# Nanobody design against a NifU N-terminal domain protein

The target was the NIF system FeS cluster assembly NifU N-terminal domain-containing protein.

Target sequence: MDSEPDRKGPVLFYTKAVIDHFMNPRNTGELAEQDTDGFGMAGDPECGDQLKLWIKVHGGRIEKISFKSFGCPGAIATSSMLTALATGKTTEEARSITDDDVIEALGGIPENKKHCSLLGVRALQSAINDREARIREG

Starting nanobody, numbered sequentially along the chain: QVQLVESGGGLVQPGGRLRLSCAASGFTDDIDIMQWYRQSPGTERELVAAIWPQKGVTDYGDSVKGRFTISRDNAKTTVYLEMNSLKPEDTATYYCSAVAGLEDYWGRGTQVTVSS

In silico complex, binder last:
Amino acid sequence: MDSEPDRKGPVLFYTKAVIDHFMNPRNTGELAEQDTDGFGMAGDPECGDQLKLWIKVHGGRIEKISFKSFGCPGAIATSSMLTALATGKTTEEARSITDDDVIEALGGIPENKKHCSLLGVRALQSAINDREARIREG
Amino acid sequence: QVQLVESGGGLVQPGGRLRLSCAASGFTDDIDIMQWYRQSPGTERELVAAIWPQKGVTDYGDSVKGRFTISRDNAKTTVYLEMNSLKPEDTATYYCSAVAGLEDYWGRGTQVTVSS
């Protein structure tokens, strides 16, 4: 066995950041309706995952962001990282967060799981759109 | 000392089955994930299966989904890989891996050969 990191063995399929964010996900749970300025959802037909996401905005910035996912480790880890990246951002900055930004922050994810990173991005954009609609109508 | 010891490999005919074991000992931190990887000569190493003991979640590589099952004993110290409908392309050295306390650990591997 002549793999490059001899004492570490082969390169991990899941990075330590992915493991951390799956085992200790940030910002999980629902927000109460009175604390929700925007709500979004996204689904992934390939793995049947669903993601729900809530935001509370104060002074144009995401004060609180939360998610619930019924998905694989990839879906949970990427959604966890996305919410960490989005906290404190303006809604415009948060809207610009890409799936590639999330993947990079996690140090990479397996190729067959990369589609999971889009769930959070889509759900966040949906939540921001929902907030804009609520402001316009109310 | 921390050890991961694989066993159960061997020679089997196509369509056969094997059960691999990975015995974990010496861990002081909770194990976050236990995994089976495999590598054959001339190929890149690939994930076969993973289990998150405290979450009760499993995951499988695309090439083995539906044929292999990862499980653990009640003490969560031994992880198994039940391999069914074995094919020649499953021939590889199979490695057990664990992550605990932000450190990764690897076994020495066990050989599985699928040949008629």

All structures and binding effects described here were predicted by computer, and none was measured in an experiment.

## CDR2 and CDR1 against the target's helices

The first variant carried W52M. In the binder's CDR2, W52 lay against target Y14, I19, F22, M23 and P73. The mutation was predicted to diminish binding sharply, and no reliable binding arrangement emerged. Methionine is hydrophobic too, but its flexible chain probably could not replace a flat ring on this partly aromatic patch.

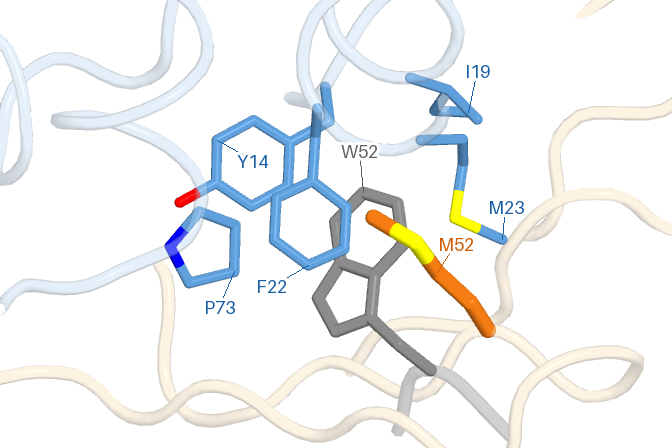
W52M beside target Y14, I19, F22, M23 and P73, with the old side chain in gray, the new one in orange and target residues in blue. Here and below, any dashes link polar atoms that lie close in one sampled model; the description keeps to bonds found in a majority of the models.

D30R reversed the charge of a CDR1 residue that had no consistent contact with the target. It was predicted to boost binding and was carried forward. The arginine only grazed target M23 and N24, so contacts explain little, though a positive charge may suit this acidic target.

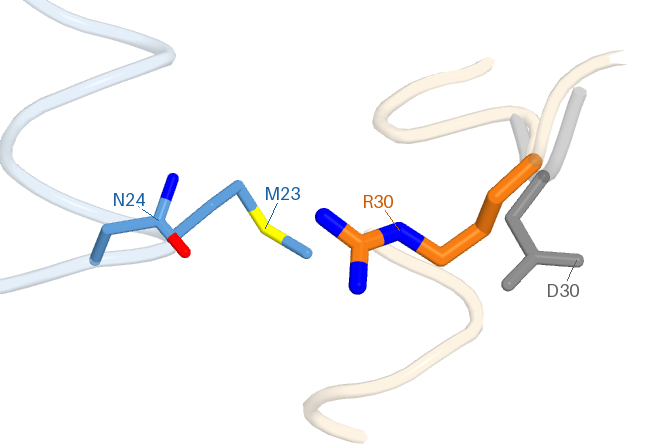
D30R near target M23 and N24.

Next, I33G removed a CDR1 side chain that rested on target Y14 and I19. Predicted binding diminished greatly, and the complex could not be modelled with confidence. Glycine likely left a hydrophobic surface uncovered and loosened the loop.

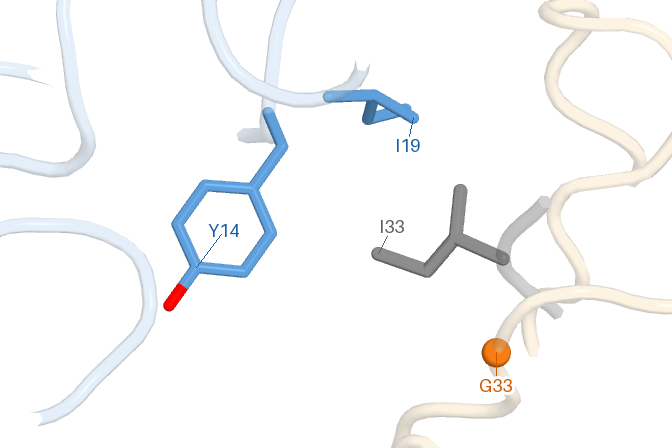
I33G with target Y14 and I19.

The neighboring binder residue, D32, touched target I19 and M23. Replacing it in D32V was predicted to diminish binding severely, leaving no dependable placement. Valine might seem a better partner for those nonpolar residues, so the contacts do not account for this result.

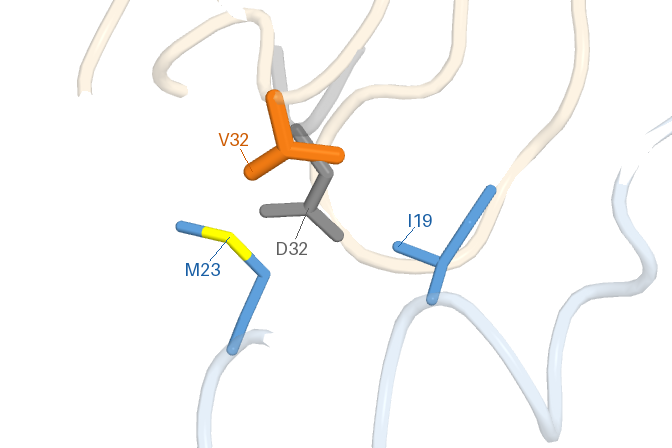
D32V next to target I19 and M23.

W52R/D59Q/V99Q altered the ring on the target's F22 patch, a CDR2 aspartate that hydrogen-bonded to target Y14 and formed a salt bridge with K113, and a CDR3 valine against target L12 and I19. The variant was predicted to diminish binding greatly and had no credible docking. Lost hydrophobic packing and the lost charge pair could both have contributed.

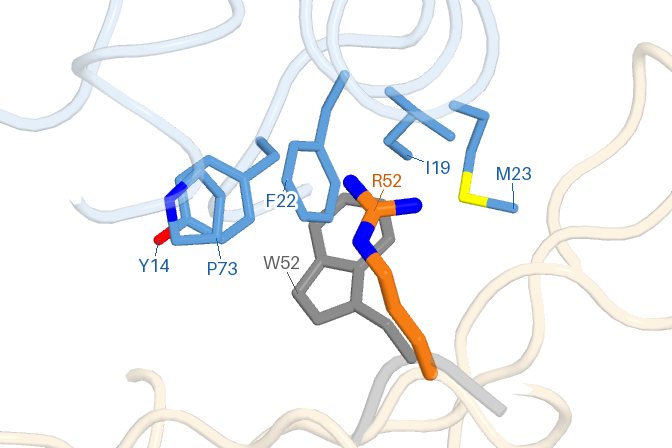
W52R with target Y14, I19, F22, M23 and P73, the variant overlaid on the earlier design's pose.

D32S put a small polar residue in place of the aspartate beside target I19 and M23. A steep decline in binding was predicted, again without a trustworthy complex. Since neither valine nor serine substituted for it, the aspartate may help shape CDR1.

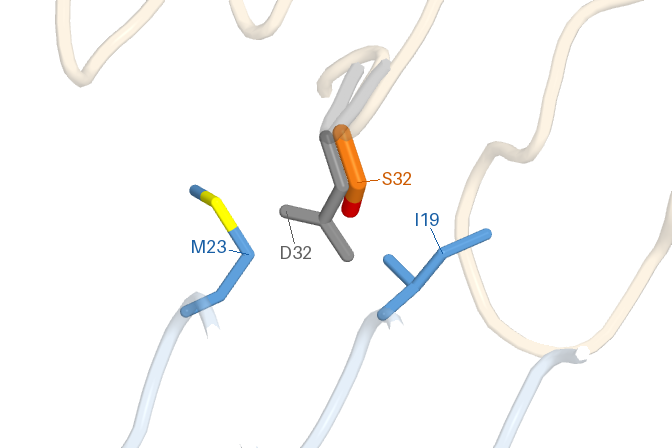
D32S alongside target I19 and M23.

W52F shrank the ring that met target Y14, I19, F22, M23 and P73. This mutation was predicted to boost binding, and it joined D30R in the best design so far. Phenylalanine kept all of those partners. Taken with W52M, this suggests that the patch favors an aromatic ring and accommodates the smaller one more comfortably.

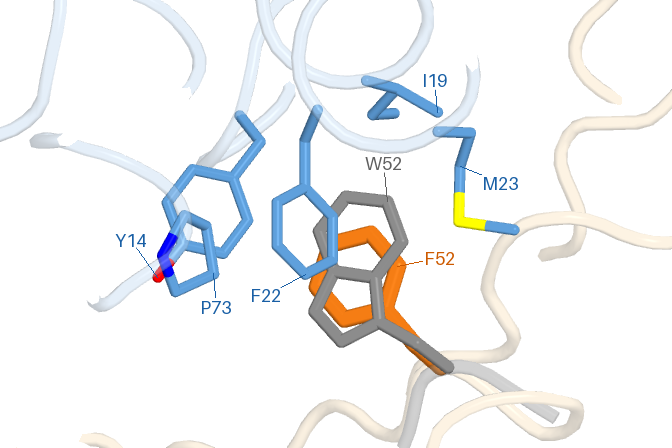
W52F against target Y14, I19, F22, M23 and P73.

## CDR3 and its partners around target K16

L102D placed an acid in CDR3, where the leucine only brushed target K16. It was predicted to diminish binding markedly. D102 hydrogen-bonded to K16 through its backbone but made no salt bridge. Binder Y37, Q54 and D59 gained contacts, while D32 lost target I19 and M23, and D104 lost its packing on K16. Repulsion from the target's nearby D20 may have unsettled the loop.

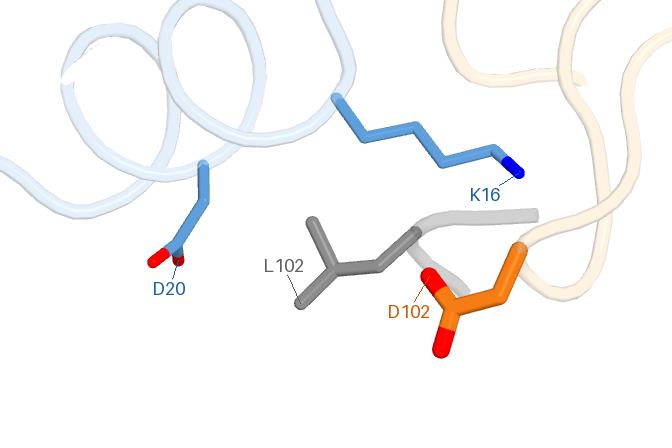
L102D near target K16 and D20.

R30A/D32E/D104M changed the arginine skimming target M23 and N24, the aspartate on target I19 and M23, and a CDR3 aspartate that lay against target L12 and K16 and formed a salt bridge with the latter. Binding was predicted to diminish greatly, and no convincing arrangement was found. Methionine cannot form that bridge, but the earlier results at positions 30 and 32 make those mutations suspects too.

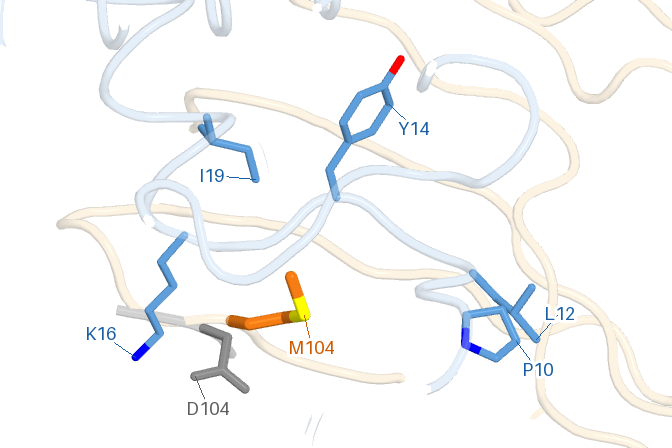
D104M among target P10, L12, Y14, K16 and I19.

D104Y changed only the aspartate that touched target L12 and paired with K16. It was predicted to diminish binding, though less drastically. The nanobody shifted, with Y104 meeting target F13 and hydrogen-bonding to the Y14 backbone. Binder L47, Q54 and K55 gained contacts, but D32 came away from the target and Y37 lost its hydrogen bond to the F13 backbone. The K16 salt bridge probably helped hold the nanobody in position.

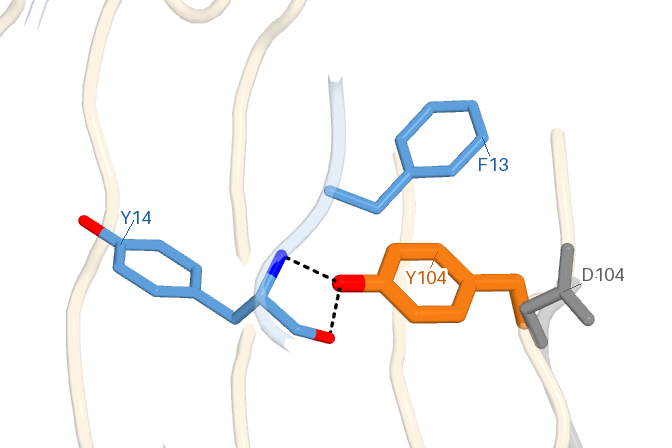
D104Y with target F13 and Y14, the old binder overlaid on the new pose.

## The surface spanning target L12, F13, Y14 and I19

I33G/F52Q/E103S replaced the isoleucine on target I19, the ring on the target's F22 patch, and a CDR3 glutamate at the fringe of target K16. A large loss of binding was predicted, with no reliable docking. I33G alone had done the same, so the effects of the other mutations could not be separated.

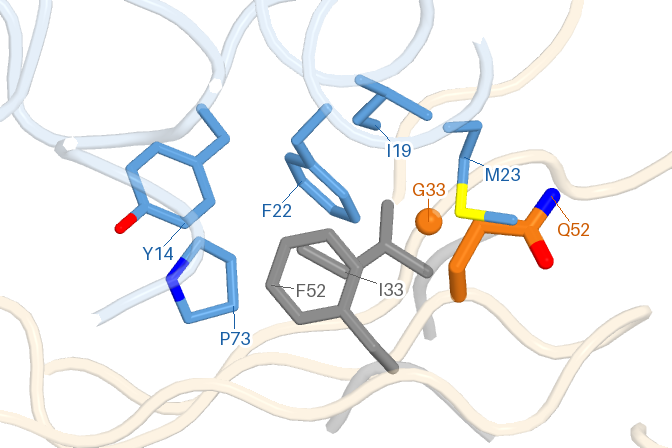
F52Q and I33G with target Y14, I19, F22, M23 and P73.

V99W enlarged the CDR3 residue that sat against target L12 and I19. It was predicted to diminish binding substantially. Tryptophan kept I19 and reached K16 but lost L12, which suggests that this space suits a compact side chain.

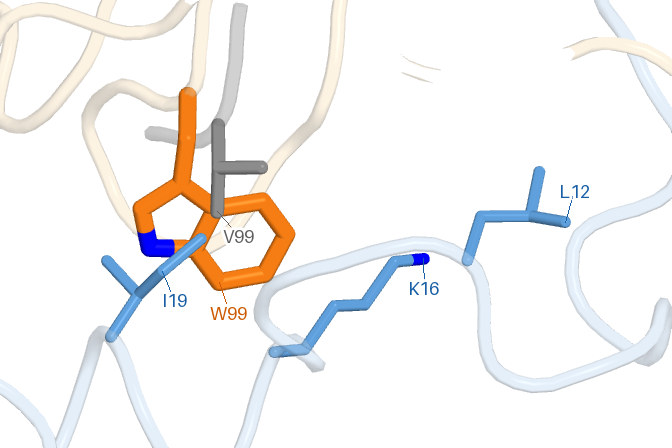
V99W beside target L12, K16 and I19.

D59E lengthened the CDR2 acid that hydrogen-bonded to target Y14 and paired with K113. The mutation was predicted to boost binding and was kept. Glutamate preserved the salt bridge and touched target F13, although the Y14 hydrogen bond was absent from this model. The extra carbon may have let it reach the lysine more easily.

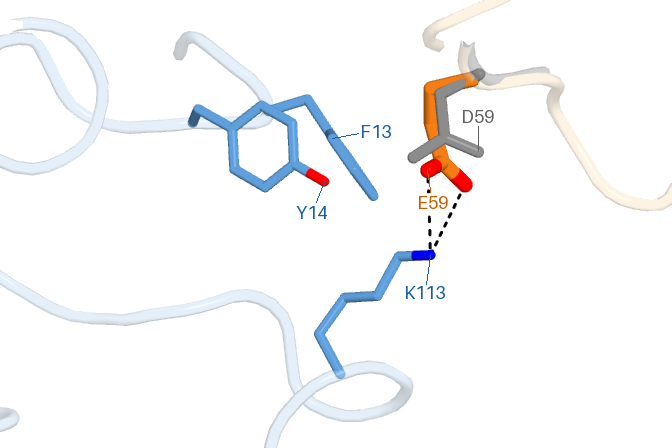
D59E with target F13, Y14 and K113.

I33Y/A50L/T58I changed the isoleucine on target I19 and a pair of CDR2 residues that had no stable target contact. Together they were predicted to boost binding, giving a new best design so far. Y33 spread over target L12, Y14 and I19, L50 met F13 and Y14, and I58 still made no lasting contact.

Elsewhere, binder Q35 gained contact with target L12 and hydrogen bonds to the backbone of V11 and F13. Binder Y37 lost its bond to F13, R30 lost a hydrogen bond to N24, and D32 left I19. Fuller hydrophobic coverage is a plausible reason for the gain, but no single mutation can be credited.

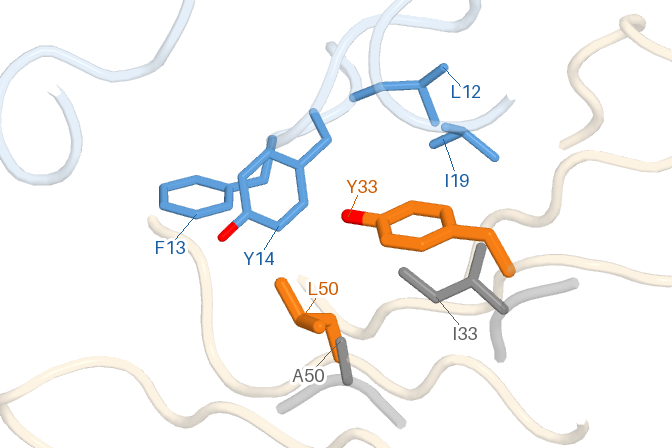
I33Y and A50L against target L12, F13, Y14 and I19.

E59K/S97M/V99M replaced the glutamate, which now hydrogen-bonded to target Y14 as well as pairing with K113, a CDR3 serine at the edge of target P10 and L12, and the valine on target L12 and I19. The combination was predicted to diminish binding sharply and yielded no dependable complex. Lysine may have repelled K113, and the methionines may have crowded L12.

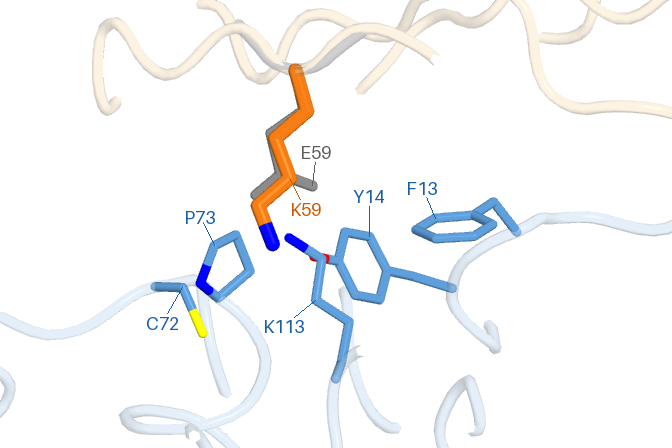
E59K with target F13, Y14, C72, P73 and K113, the variant overlaid on the earlier design's pose.

Y33D/L102I/E103D changed the tyrosine covering target L12, Y14 and I19, the leucine now resting on target D20, and the glutamate grazing target K16. Predicted binding was greatly diminished. D33 hardly reached I19, I102 formed a backbone hydrogen bond to K16, and D103 stayed marginal. Binder Q35 lost its contacts as Y37 returned to target F13. Trading a ring for a charge on a hydrophobic surface was the likeliest cause, though it was not tested alone.

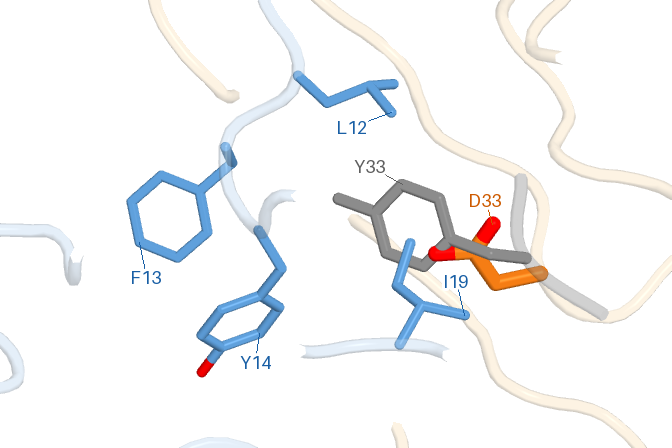
Y33D near target L12, F13, Y14 and I19.

## What the target wants from a binder

The best design overall carried D30R/I33Y/A50L/W52F/T58I/D59E. It was predicted to bind far better than the starting nanobody, with a confidently modelled interface.

Final sequence: QVQLVESGGGLVQPGGRLRLSCAASGFTDRIDYMQWYRQSPGTERELVALIFPQKGVIEYGDSVKGRFTISRDNAKTTVYLEMNSLKPEDTATYYCSAVAGLEDYWGRGTQVTVSS

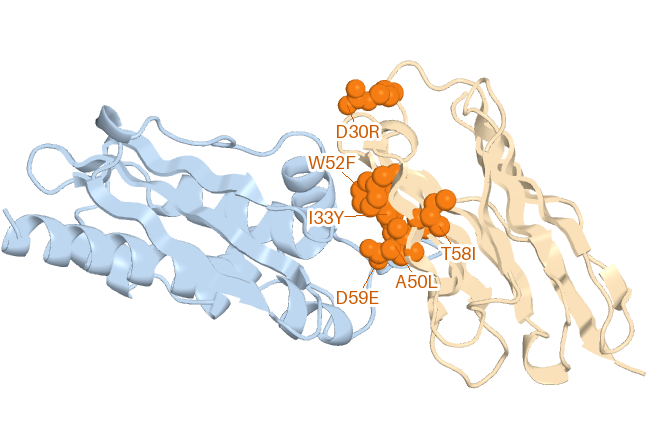
The final complex, with the target in pale blue, the binder in pale orange and side chains that differ from the start as orange spheres.

The predictions favor broad coverage of the target's hydrophobic surface. Binder position 52 wants an aromatic ring, preferably phenylalanine, against target Y14, I19, F22, M23 and P73, flanked by binder K55 and V57. Position 33 wants a substantial side chain over target I19. Tyrosine there, with leucine at 50, extended coverage across target L12, F13 and Y14 and let binder Q35 reach the target backbone. Position 99 suits a compact valine.

Around this core, the models favor glutamate at binder position 59 for target K113 and aspartate at 104 for target K16. They also favor keeping binder D32 and L102 and placing arginine at 30, although contacts explain these preferences less well. The changes they disfavor are loss of the ring at 52, glycine at 33, bulk at 99, an acid at 102, and probably charge on the hydrophobic core or removal of either salt bridge.